The target is actin-related 2 3 complex subunit 4-like from *Hexamita inflata*; the sequence shown may be one domain of it.

Target sequence: MSYIDSIASALQTALCLQYVPSRTAERQTRPEVELSQNQDMIYPPIMLQKSPEQKVLVESSVNSVRVSVLFKKTDQVDQYLTNKYLRFIESQADDLKIIRKTPVSGYDFSFLITYQLVEQHGKPKLVQFVCDFVENTEKEVNSLKLKVSERATAVMKQWTDETK

Starting binder, 84 residues: DISDIMKAIKILEKLFDDPDGSIEEIKKAFKSTIKEINKVKKKVKSSDDKAAKKAVEKILKKIMKKLKEKLILLDLKEIFDEDD

Computed backbone of the complex, before any changes:
Amino acid sequence: MSYIDSIASALQTALCLQYVPSRTAERQTRPEVELSQNQDMIYPPIMLQKSPEQKVLVESSVNSVRVSVLFKKTDQVDQYLTNKYLRFIESQADDLKIIRKTPVSGYDFSFLITYQLVEQHGKPKLVQFVCDFVENTEKEVNSLKLKVSERATAVMKQWTDETK
Amino acid sequence: DISDIMKAIKILEKLFDDPDGSIEEIKKAFKSTIKEINKVKKKVKSSDDKAAKKAVEKILKKIMKKLKEKLILLDLKEIFDEDD
Repeated sequence: MSYIDSIASALQTALCLQYVPSRTAERQTRPEVELSQNQDMIYPPIMLQKSPEQKVLVESSVNSVRVSVLFKKTDQVDQYLTNKYLRFIESQADDLKIIRKTPVSGYDFSFLITYQLVEQHGKPKLVQFVCDFVENTEKEVNSLKLKVSERATAVMKQWTDETK
Repeated sequence: DISDIMKAIKILEKLFDDPDGSIEEIKKAFKSTIKEINKVKKKVKSSDDKAAKKAVEKILKKIMKKLKEKLILLDLKEIFDEDD
């Protein structure tokens, strides 16, 4: 099972658990996943970890799910590029309005999926959006990094050739 | 010789750490560093000192890696219309 398939599976499971009947949860307007570190007492958080620096945390409660993503960064360029790309996406492409303004501590990005958003958009669309986001972020960051790396190499060659 | 290379490297590394560093200052410092490295390469080649050859190549590789990272960051700042 691929990393992305594992994220999809974990998120599908978490979204199905969102409707565990609770008189208190049914009347609350605030997402319960945000209120306490141990809010999903029925099911512990799911950690999907490809490496210490590349992981996804899925936290679920009766009325909400929080998904937090840490992208792998091997150098200063990765750090800069990932941060800039995520800020661009945050400002431009939150059509579903599921992006949390402040990521969970220790992660690059977080989604907050409420019961109302599941009703509005449906589980398959929300799962697809999160999985596409993770996959496309890595793809676009790597593509741009390659492009600017090639330009930098050309400049360095030019400067070295000029020093004869 | 090696002392002159290290002086040039210190100037270049200071420019690498300067977030407002001028690309022209970096270019000038890099060219100066390469000039000093080339002088040492000629001396090492005539002496057939394997350890000195490896040391010079290691210094050059490290400088080229750091320069590449700095050039990439400057390019990305321009692409993203630097606001950070």

Every structure and every binding effect described here is a computer prediction, and nothing has been measured in a laboratory.

### Second helix and chain end

What happens when Lys27Arg, in the binder's second helix, is combined with Asp84Leu at the last residue of the chain? The pair is predicted to bind about as tightly as the starting design, so the starting design remains the running best. Lys27 lies against the target's Trp159 and forms a salt bridge with its Glu162, and Arg27 does both as well. Asp84 only grazes the target's Lys84, and Leu84 only grazes Phe88. Both Lys and Arg carry a positive charge, which probably explains why the Glu162 contact survives.

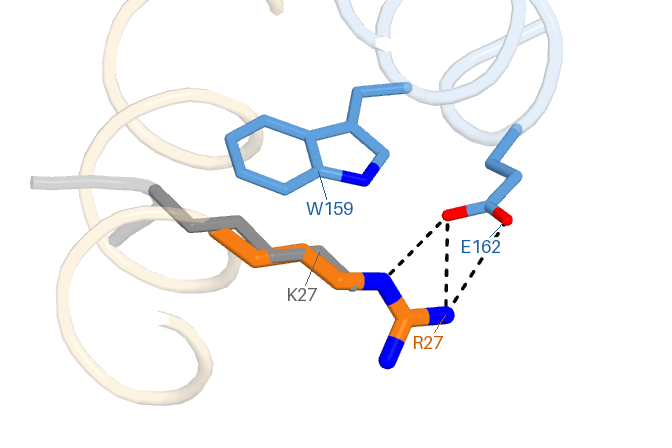
Lys27Arg in close-up, with the old side chain gray, the new one orange, and the target's Trp159 and Glu162 blue. Here and below, any dashes link polar atoms that lie close in one sampled model; a bond that most other predictions lack is treated as absent in the text.

### A smaller side chain and a shorter acid

Can the binder take Ile26Ala in its second helix together with Glu82Asp in the loop after the third? This candidate is predicted to bind far more weakly, and the starting design is kept. Ile26 rests on the target's Trp159, which Ala26 hardly reaches. Glu82 hydrogen-bonds to the target's Tyr80, whereas Asp82 has no lasting contact. Leu67 also loses Met156 and Trp159, outweighing a few new contacts elsewhere. A likely factor is that alanine offers Trp159 much less hydrophobic surface, but the two substitutions are not separated.

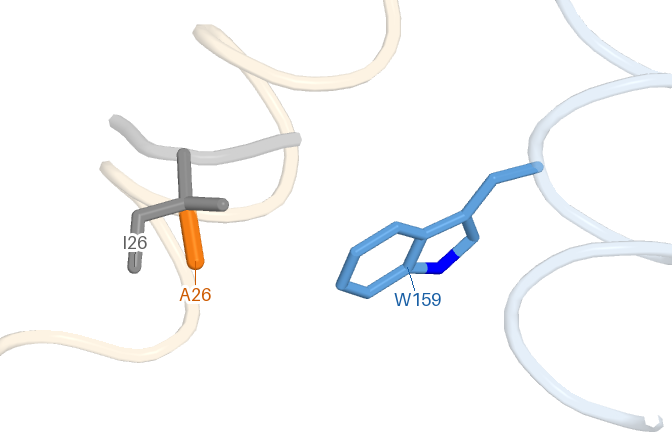
Ile26Ala in close-up beside the target's Trp159.

### A polar residue in the third helix

What if Lys27Arg returns, this time with Ile72Gln in the third helix? The pair is computed to be favorable, a plain gain over the starting design, and it becomes the running best. Arg27 again keeps Trp159 and the salt bridge with Glu162. Ile72 touches the target's Val77, Val148 and Ser149; Gln72 touches all three and adds a hydrogen bond from its side chain to the backbone of Ser149. Glutamine's polar end probably suits this spot. Since Lys27Arg changed little beside Asp84Leu, Ile72Gln is the likelier source of the gain, though it is never tested alone.

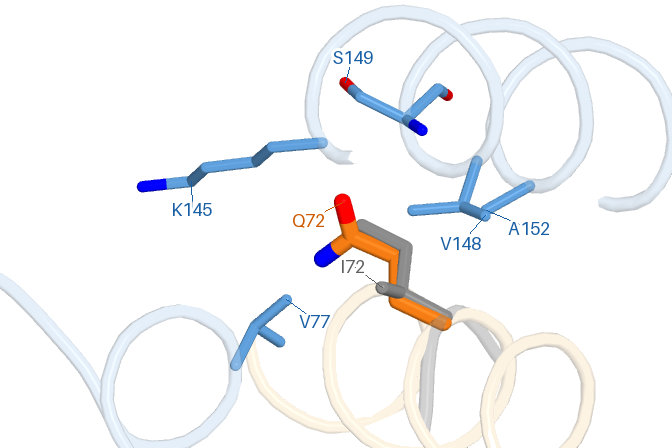
Ile72Gln in close-up, with the target's Val77, Lys145, Val148, Ser149 and Ala152.

### Two more positions on the third helix

How does the running best respond to Lys62Glu and Ile79Gln, both in the third helix? The change is expected to hurt, so neither substitution is carried forward. Residue 62 has no lasting contact with the target as either Lys or Glu. Ile79 sits at the rim, grazing the target's Leu144, Val148 and Arg151, and Gln79 grazes only Arg151. Nearby, Leu76 and Phe80 both lose Leu144. Polar glutamine may suit the hydrophobic Leu144 and Val148 less well than isoleucine does.

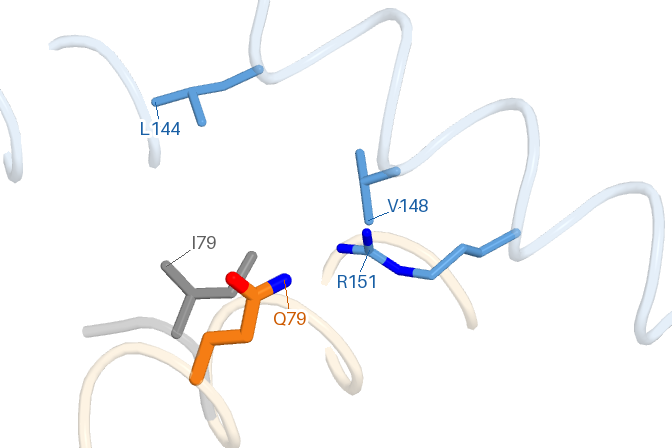
Ile79Gln in close-up, with the target's Leu144, Val148 and Arg151.

### A hydroxyl and a shorter acid

Does Phe80Tyr, near the end of the third helix, work alongside Glu82Asp in the following loop? Together they are computed to be unfavorable, and the running best is unchanged. Phe80 touches the target's Leu81, Lys84, Tyr85 and Leu144, while Tyr80 keeps only Lys84. Glu82 hydrogen-bonds to the target's Tyr80 and forms a salt bridge with its Lys84; Asp82 loses both. Aspartate has the same charge but a shorter side chain, so it may simply fall short. The share owed to Tyr80 cannot be told from this candidate.

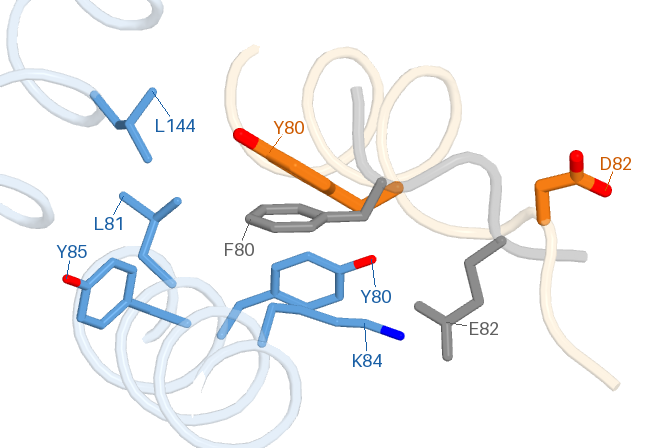
Phe80Tyr and Glu82Asp in close-up, with the target's Tyr80, Leu81, Lys84, Tyr85 and Leu144.

### A reshaped leucine and a proline

What do Leu71Ile and Asp75Pro, one helical turn apart in the third helix, do to the running best? The candidate is predicted to bind far more weakly and is dropped. Ile71 keeps all of Leu71's partners on the target: Ala152, Val155, Met156 and Trp159. Asp75, by contrast, touches Val148 and forms a salt bridge with Arg151, and Pro75 retains neither. Ile23, Met64 and Leu67 each lose a contact too. Proline has no charge to offer Arg151, which makes Asp75Pro the main suspect, though not a proven one.

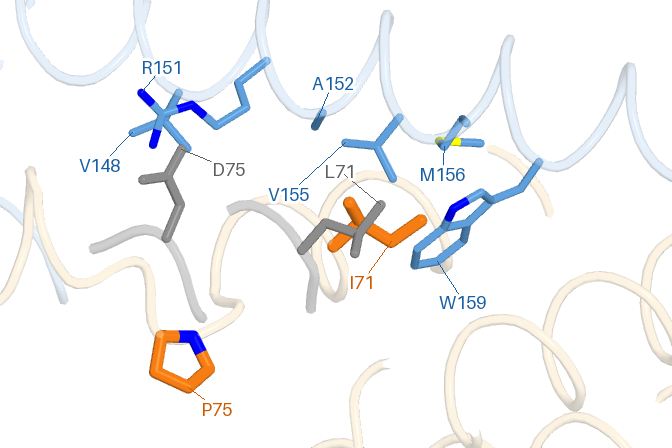
Leu71Ile and Asp75Pro in close-up, with the target's Val148, Arg151, Ala152, Val155, Met156 and Trp159.

### A larger aromatic ring

Is there anything to gain from Phe30Trp in the second helix, paired with Asp84Ile at the chain end? The predicted binding is about level with the running best, which stays as it was. Phe30 lies against the target's Trp159. Trp30 does the same and adds a hydrogen bond to Thr160. Residue 84 has no lasting contact before or after. The extra hydrogen bond seems to be worth little here, perhaps because the aromatic contact with Trp159 was already in place.

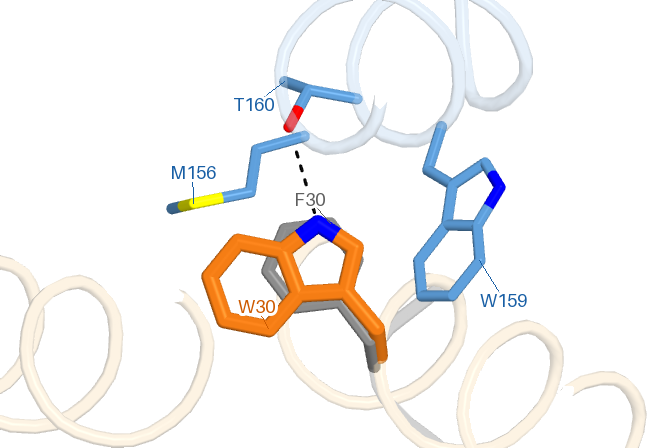
Phe30Trp in close-up, with the target's Met156, Trp159 and Thr160.

### Two changes beside Trp159

How much can be altered around the target's Trp159 if Arg27Tyr and Phe30Ala are made together in the second helix? This combination is expected to hurt badly, and the running best stands. Tyr27 still touches Trp159 but replaces the salt bridge to Glu162 with a hydrogen bond. Ala30 also keeps some contact with Trp159, yet Ile23 and Ile26 both lose theirs. Alanine is far smaller than phenylalanine and tyrosine lacks arginine's charge; either loss could matter, and the candidate does not say which dominates.

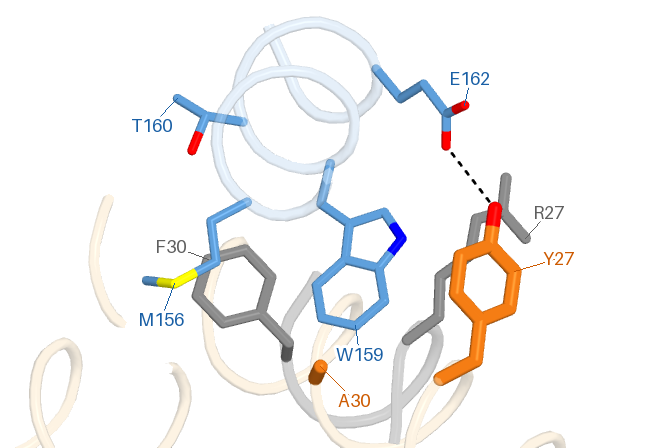
Arg27Tyr and Phe30Ala in close-up, with the target's Met156, Trp159, Thr160 and Glu162.

### Charge exchanged for a ring

Can Lys68Phe, in the middle of the third helix, stand in for a charged residue when Glu82Thr is made in the loop? The candidate is computed to be neither favorable nor unfavorable, so the running best is retained. Lys68 hydrogen-bonds to the target's Ser149 and touches Met156. Phe68 gives up the hydrogen bond, keeps contact with both residues and adds Ala152. Thr82 loses Glu82's links to the target's Tyr80 and Lys84, while Gln72 gains a hydrogen bond to Ser149. New hydrophobic contact may be offsetting lost polar contact.

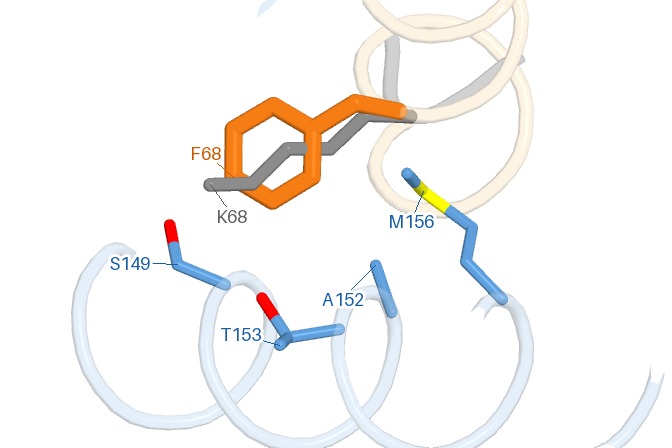
Lys68Phe in close-up, with the target's Ser149, Ala152, Thr153 and Met156.

### Neighbors near the end of the third helix

What if Phe80Tyr is tried again, now with Leu76Ile one turn earlier and with Glu82 left alone? The pair is predicted to bind more tightly, a plain improvement, and it becomes the new running best. Ile76 keeps the target's Tyr80, Leu81 and Val148, and trades Leu144 for Lys84. The binder's Tyr80 gives up Leu81 and Leu144, holds Lys84 and Tyr85, and adds Phe88. Tyrosine's ring probably suits those two aromatic neighbors. Neither substitution can take the credit alone.

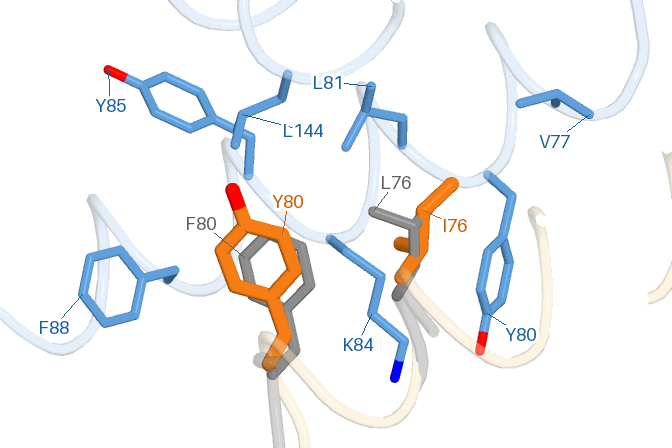
Leu76Ile and Phe80Tyr in close-up, with the target's Val77, Tyr80, Leu81, Lys84, Tyr85, Phe88 and Leu144.

### Leucine again at position 76

What follows if Ile76Leu restores the earlier residue while Ile79Phe enlarges its neighbor? The change is computed to be strongly unfavorable, and the running best keeps both isoleucines. Leu76 loses the target's Lys84, and the binder's Tyr80 loses Tyr85 and Phe88. Ile79 only grazed Val148 and Arg151, and Phe79 finds no lasting contact at all. Some polar contacts appear nearby without making up the difference. Leucine and isoleucine are equally hydrophobic in kind but differ in shape, which may be what disturbs Tyr80.

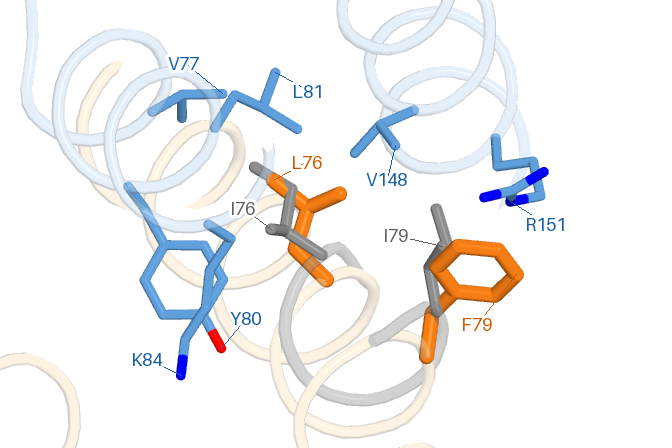
Ile76Leu and Ile79Phe in close-up, with the target's Val77, Tyr80, Leu81, Lys84, Val148 and Arg151.

### Arginine and glutamine

Do Lys31Arg in the second helix and Leu71Gln in the third suit the running best? They are predicted to bind far more weakly together, and both are discarded. Lys31 forms a salt bridge with the target's Glu162 and touches Thr163; Arg31, though also positive, only grazes Thr163. Leu71 covers Ala152, Val155, Met156 and Trp159, while Gln71 keeps only the first two. A polar side chain is probably a poor match for Met156 and Trp159, but the lost salt bridge may count as well.

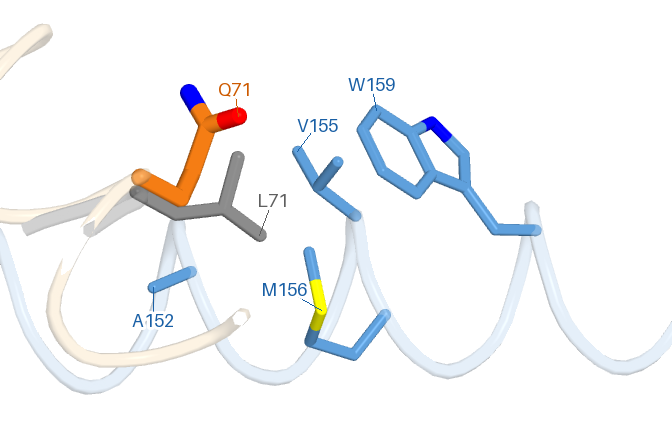
Leu71Gln in close-up, with the target's Ala152, Val155, Met156 and Trp159.

### Two isoleucines become leucines

Does it matter which branched hydrophobic residue is used when Ile26Leu and Ile34Leu are made in the second helix? Hardly: the candidate is expected neither to help nor to hurt, and the running best carries on unchanged. Leu26 stays against the target's Trp159 just as Ile26 does. Leu34 keeps Thr163 and adds Thr160. Lys35 gains Thr163 as Lys31 loses it. Leucine and isoleucine have the same size and polarity, which likely explains the even result.

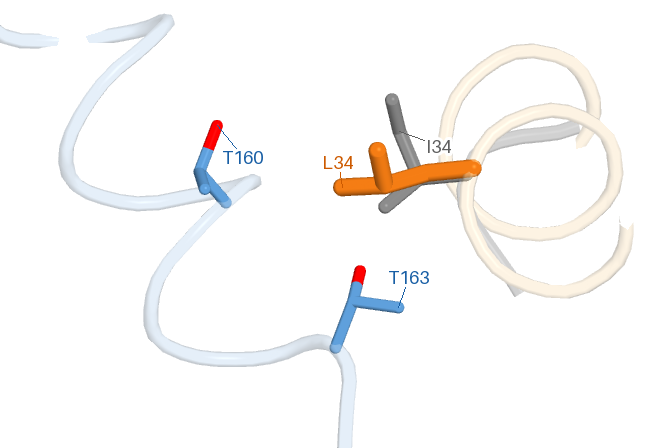
Ile34Leu in close-up, with the target's Thr160 and Thr163.

### Bulk at 72, no hydroxyl at 80

Could Gln72Trp and Tyr80Leu, both in the third helix, improve the running best? They are expected to hurt severely, so Gln72 and Tyr80 stay. In the running best, Gln72 touches the target's Val77, Val148 and Ser149, and Tyr80 touches Lys84, Tyr85 and Phe88. For the new pair, the model gives no placement reliable enough to read contacts from. The cause therefore stays open, and so does each substitution's share.

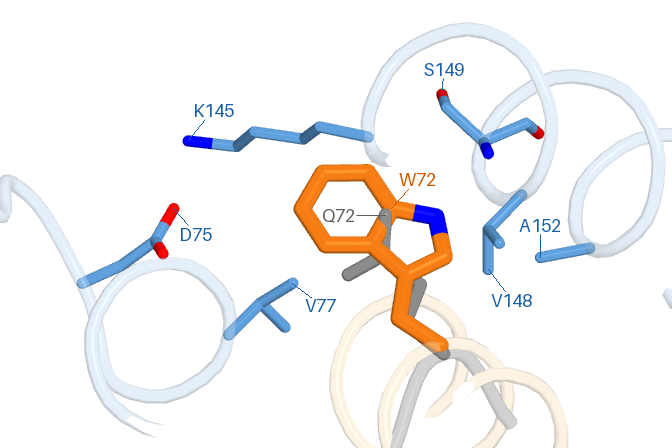
Gln72Trp in close-up, with the target's Asp75, Val77, Lys145, Val148, Ser149 and Ala152.

### Histidine at 68

How does Lys68His fare when it is joined by Ile76Leu, also in the third helix? The pair is predicted to bind more weakly, and the running best is kept. His68 looks well placed: it retains hydrogen bonds to the target's Ser149 and Thr153 and gains contact with Ala152. Leu76, however, loses Lys84, and the binder's Tyr80 again loses Tyr85 and Phe88, the same pattern seen when Leu76 came with Phe79. That recurrence points toward position 76, without clearing His68.

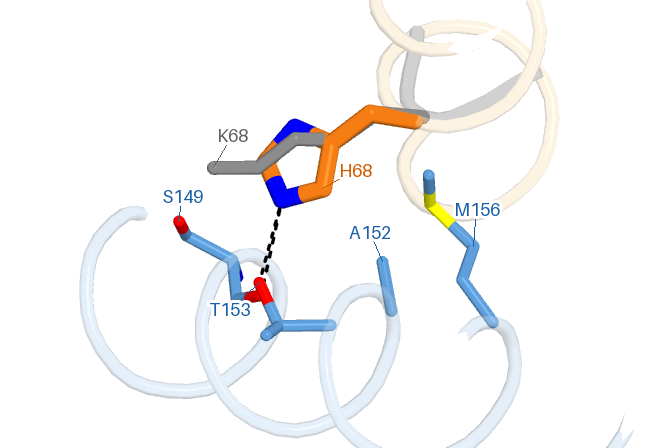
Lys68His in close-up, with the target's Ser149, Ala152, Thr153 and Met156.

### A polar ring at 30

Will Phe30His in the second helix and Lys77Arg in the third be accepted? The candidate is computed to be highly unfavorable and is set aside. His30 actually gains contacts, reaching the target's Met156 and Thr160, with a hydrogen bond to the latter, while staying on Trp159. Arg77 only grazes the target's Tyr80, which Lys77 touches firmly. The larger loss is at Lys31, which gives up its salt bridge with Glu162 and its contact with Thr163. Losing that pairing of opposite charges may explain part of the drop.

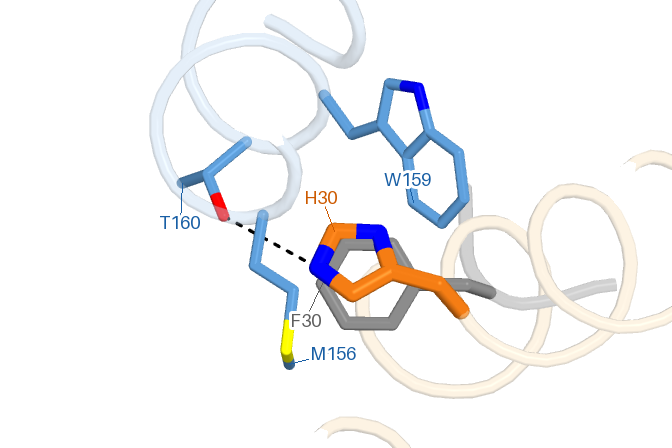
Phe30His in close-up, with the target's Met156, Trp159 and Thr160.

### A shorter amide

Is Gln72Asn in the third helix a safe swap when Phe30Trp is made again in the second? The prediction is much weaker binding, and the running best holds. Trp30 behaves as before, lying on the target's Trp159 and hydrogen-bonding to Thr160. Asn72 keeps Val77 and Val148 but loses Ser149, and Leu71 and Ile76 each drop a contact. Asparagine has the same polar group on a shorter side chain, so it may not reach. Phe30Trp was neutral earlier, which shifts suspicion to Asn72 without settling it.

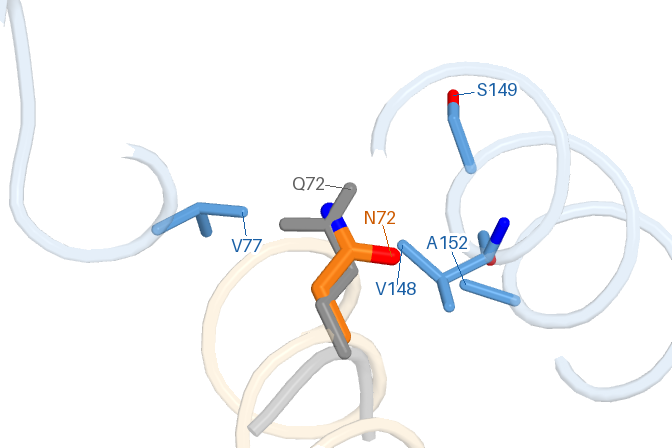
Gln72Asn in close-up, with the target's Val77, Val148, Ser149 and Ala152.

### Tyrosine at 30, valine at 71

What becomes of the running best with Phe30Tyr in the second helix and Leu71Val in the third? Binding is predicted to be weaker, and neither substitution is adopted. Tyr30 stays on the target's Trp159 and adds a hydrogen bond to Thr160. Val71 keeps Ala152 and Trp159 but loses Val155 and Met156. Valine is smaller than leucine, so it probably covers less of this hydrophobic patch; Tyr30 could still contribute to the loss.

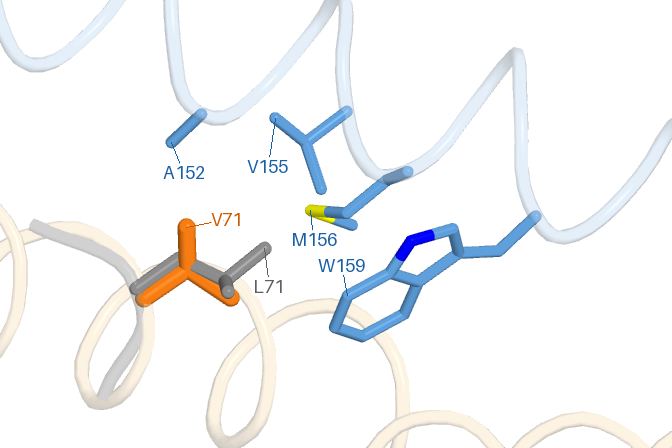
Leu71Val in close-up, with the target's Ala152, Val155, Met156 and Trp159.

### What the predictions favor

The overall best is the candidate that introduced Leu76Ile/Phe80Tyr on top of Lys27Arg/Ile72Gln. It is predicted to bind far more tightly than the starting design.

Final binder: DISDIMKAIKILEKLFDDPDGSIEEIRKAFKSTIKEINKVKKKVKSSDDKAAKKAVEKILKKIMKKLKEKLQLLDIKEIYDEDD

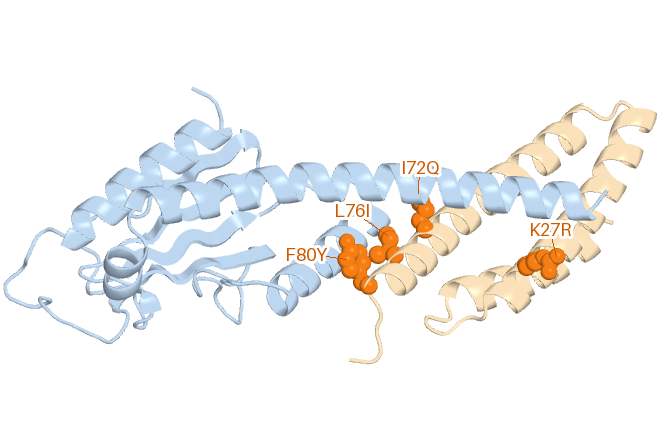
The whole final complex, with the target pale blue, the binder pale orange, and the side chains that differ from the start shown as orange spheres.

For the second helix, the predictions favor a hydrophobic face against the target's Trp159, built from Ile23, Ile26 and Phe30. Leucine seems acceptable at 26 and 34, whereas alanine at 26 or 30 appears only in candidates that fare far worse. At 30, extra hydrogen bonds to Thr160 never bring a gain. Positive charges at 27 and 31 suit Glu162: Lys and Arg look interchangeable at 27, but at 31 Arg loses the salt bridge.

For the third helix, Leu71 is best left alone, since Ile, Gln and Val all arrive in weaker candidates, though always with a partner change. Position 72 favors glutamine, long enough to touch Ser149 and polar at its tip; its hydrogen bond there is not present in the final model, so that contact is uncertain. Asp75 should keep its negative charge for Arg151. Ile76 and Tyr80 appear to work as a pair against Lys84, Tyr85 and Phe88, and putting leucine back at 76 twice coincides with losses. Position 68 is less clear: phenylalanine is neutral in company, and histidine is untested without Leu76.

What to avoid, with the doubt that paired substitutions leave, is shrinking the hydrophobic contacts, placing polar groups against Met156 and Trp159, and giving up the salt bridges to Glu162 and Arg151.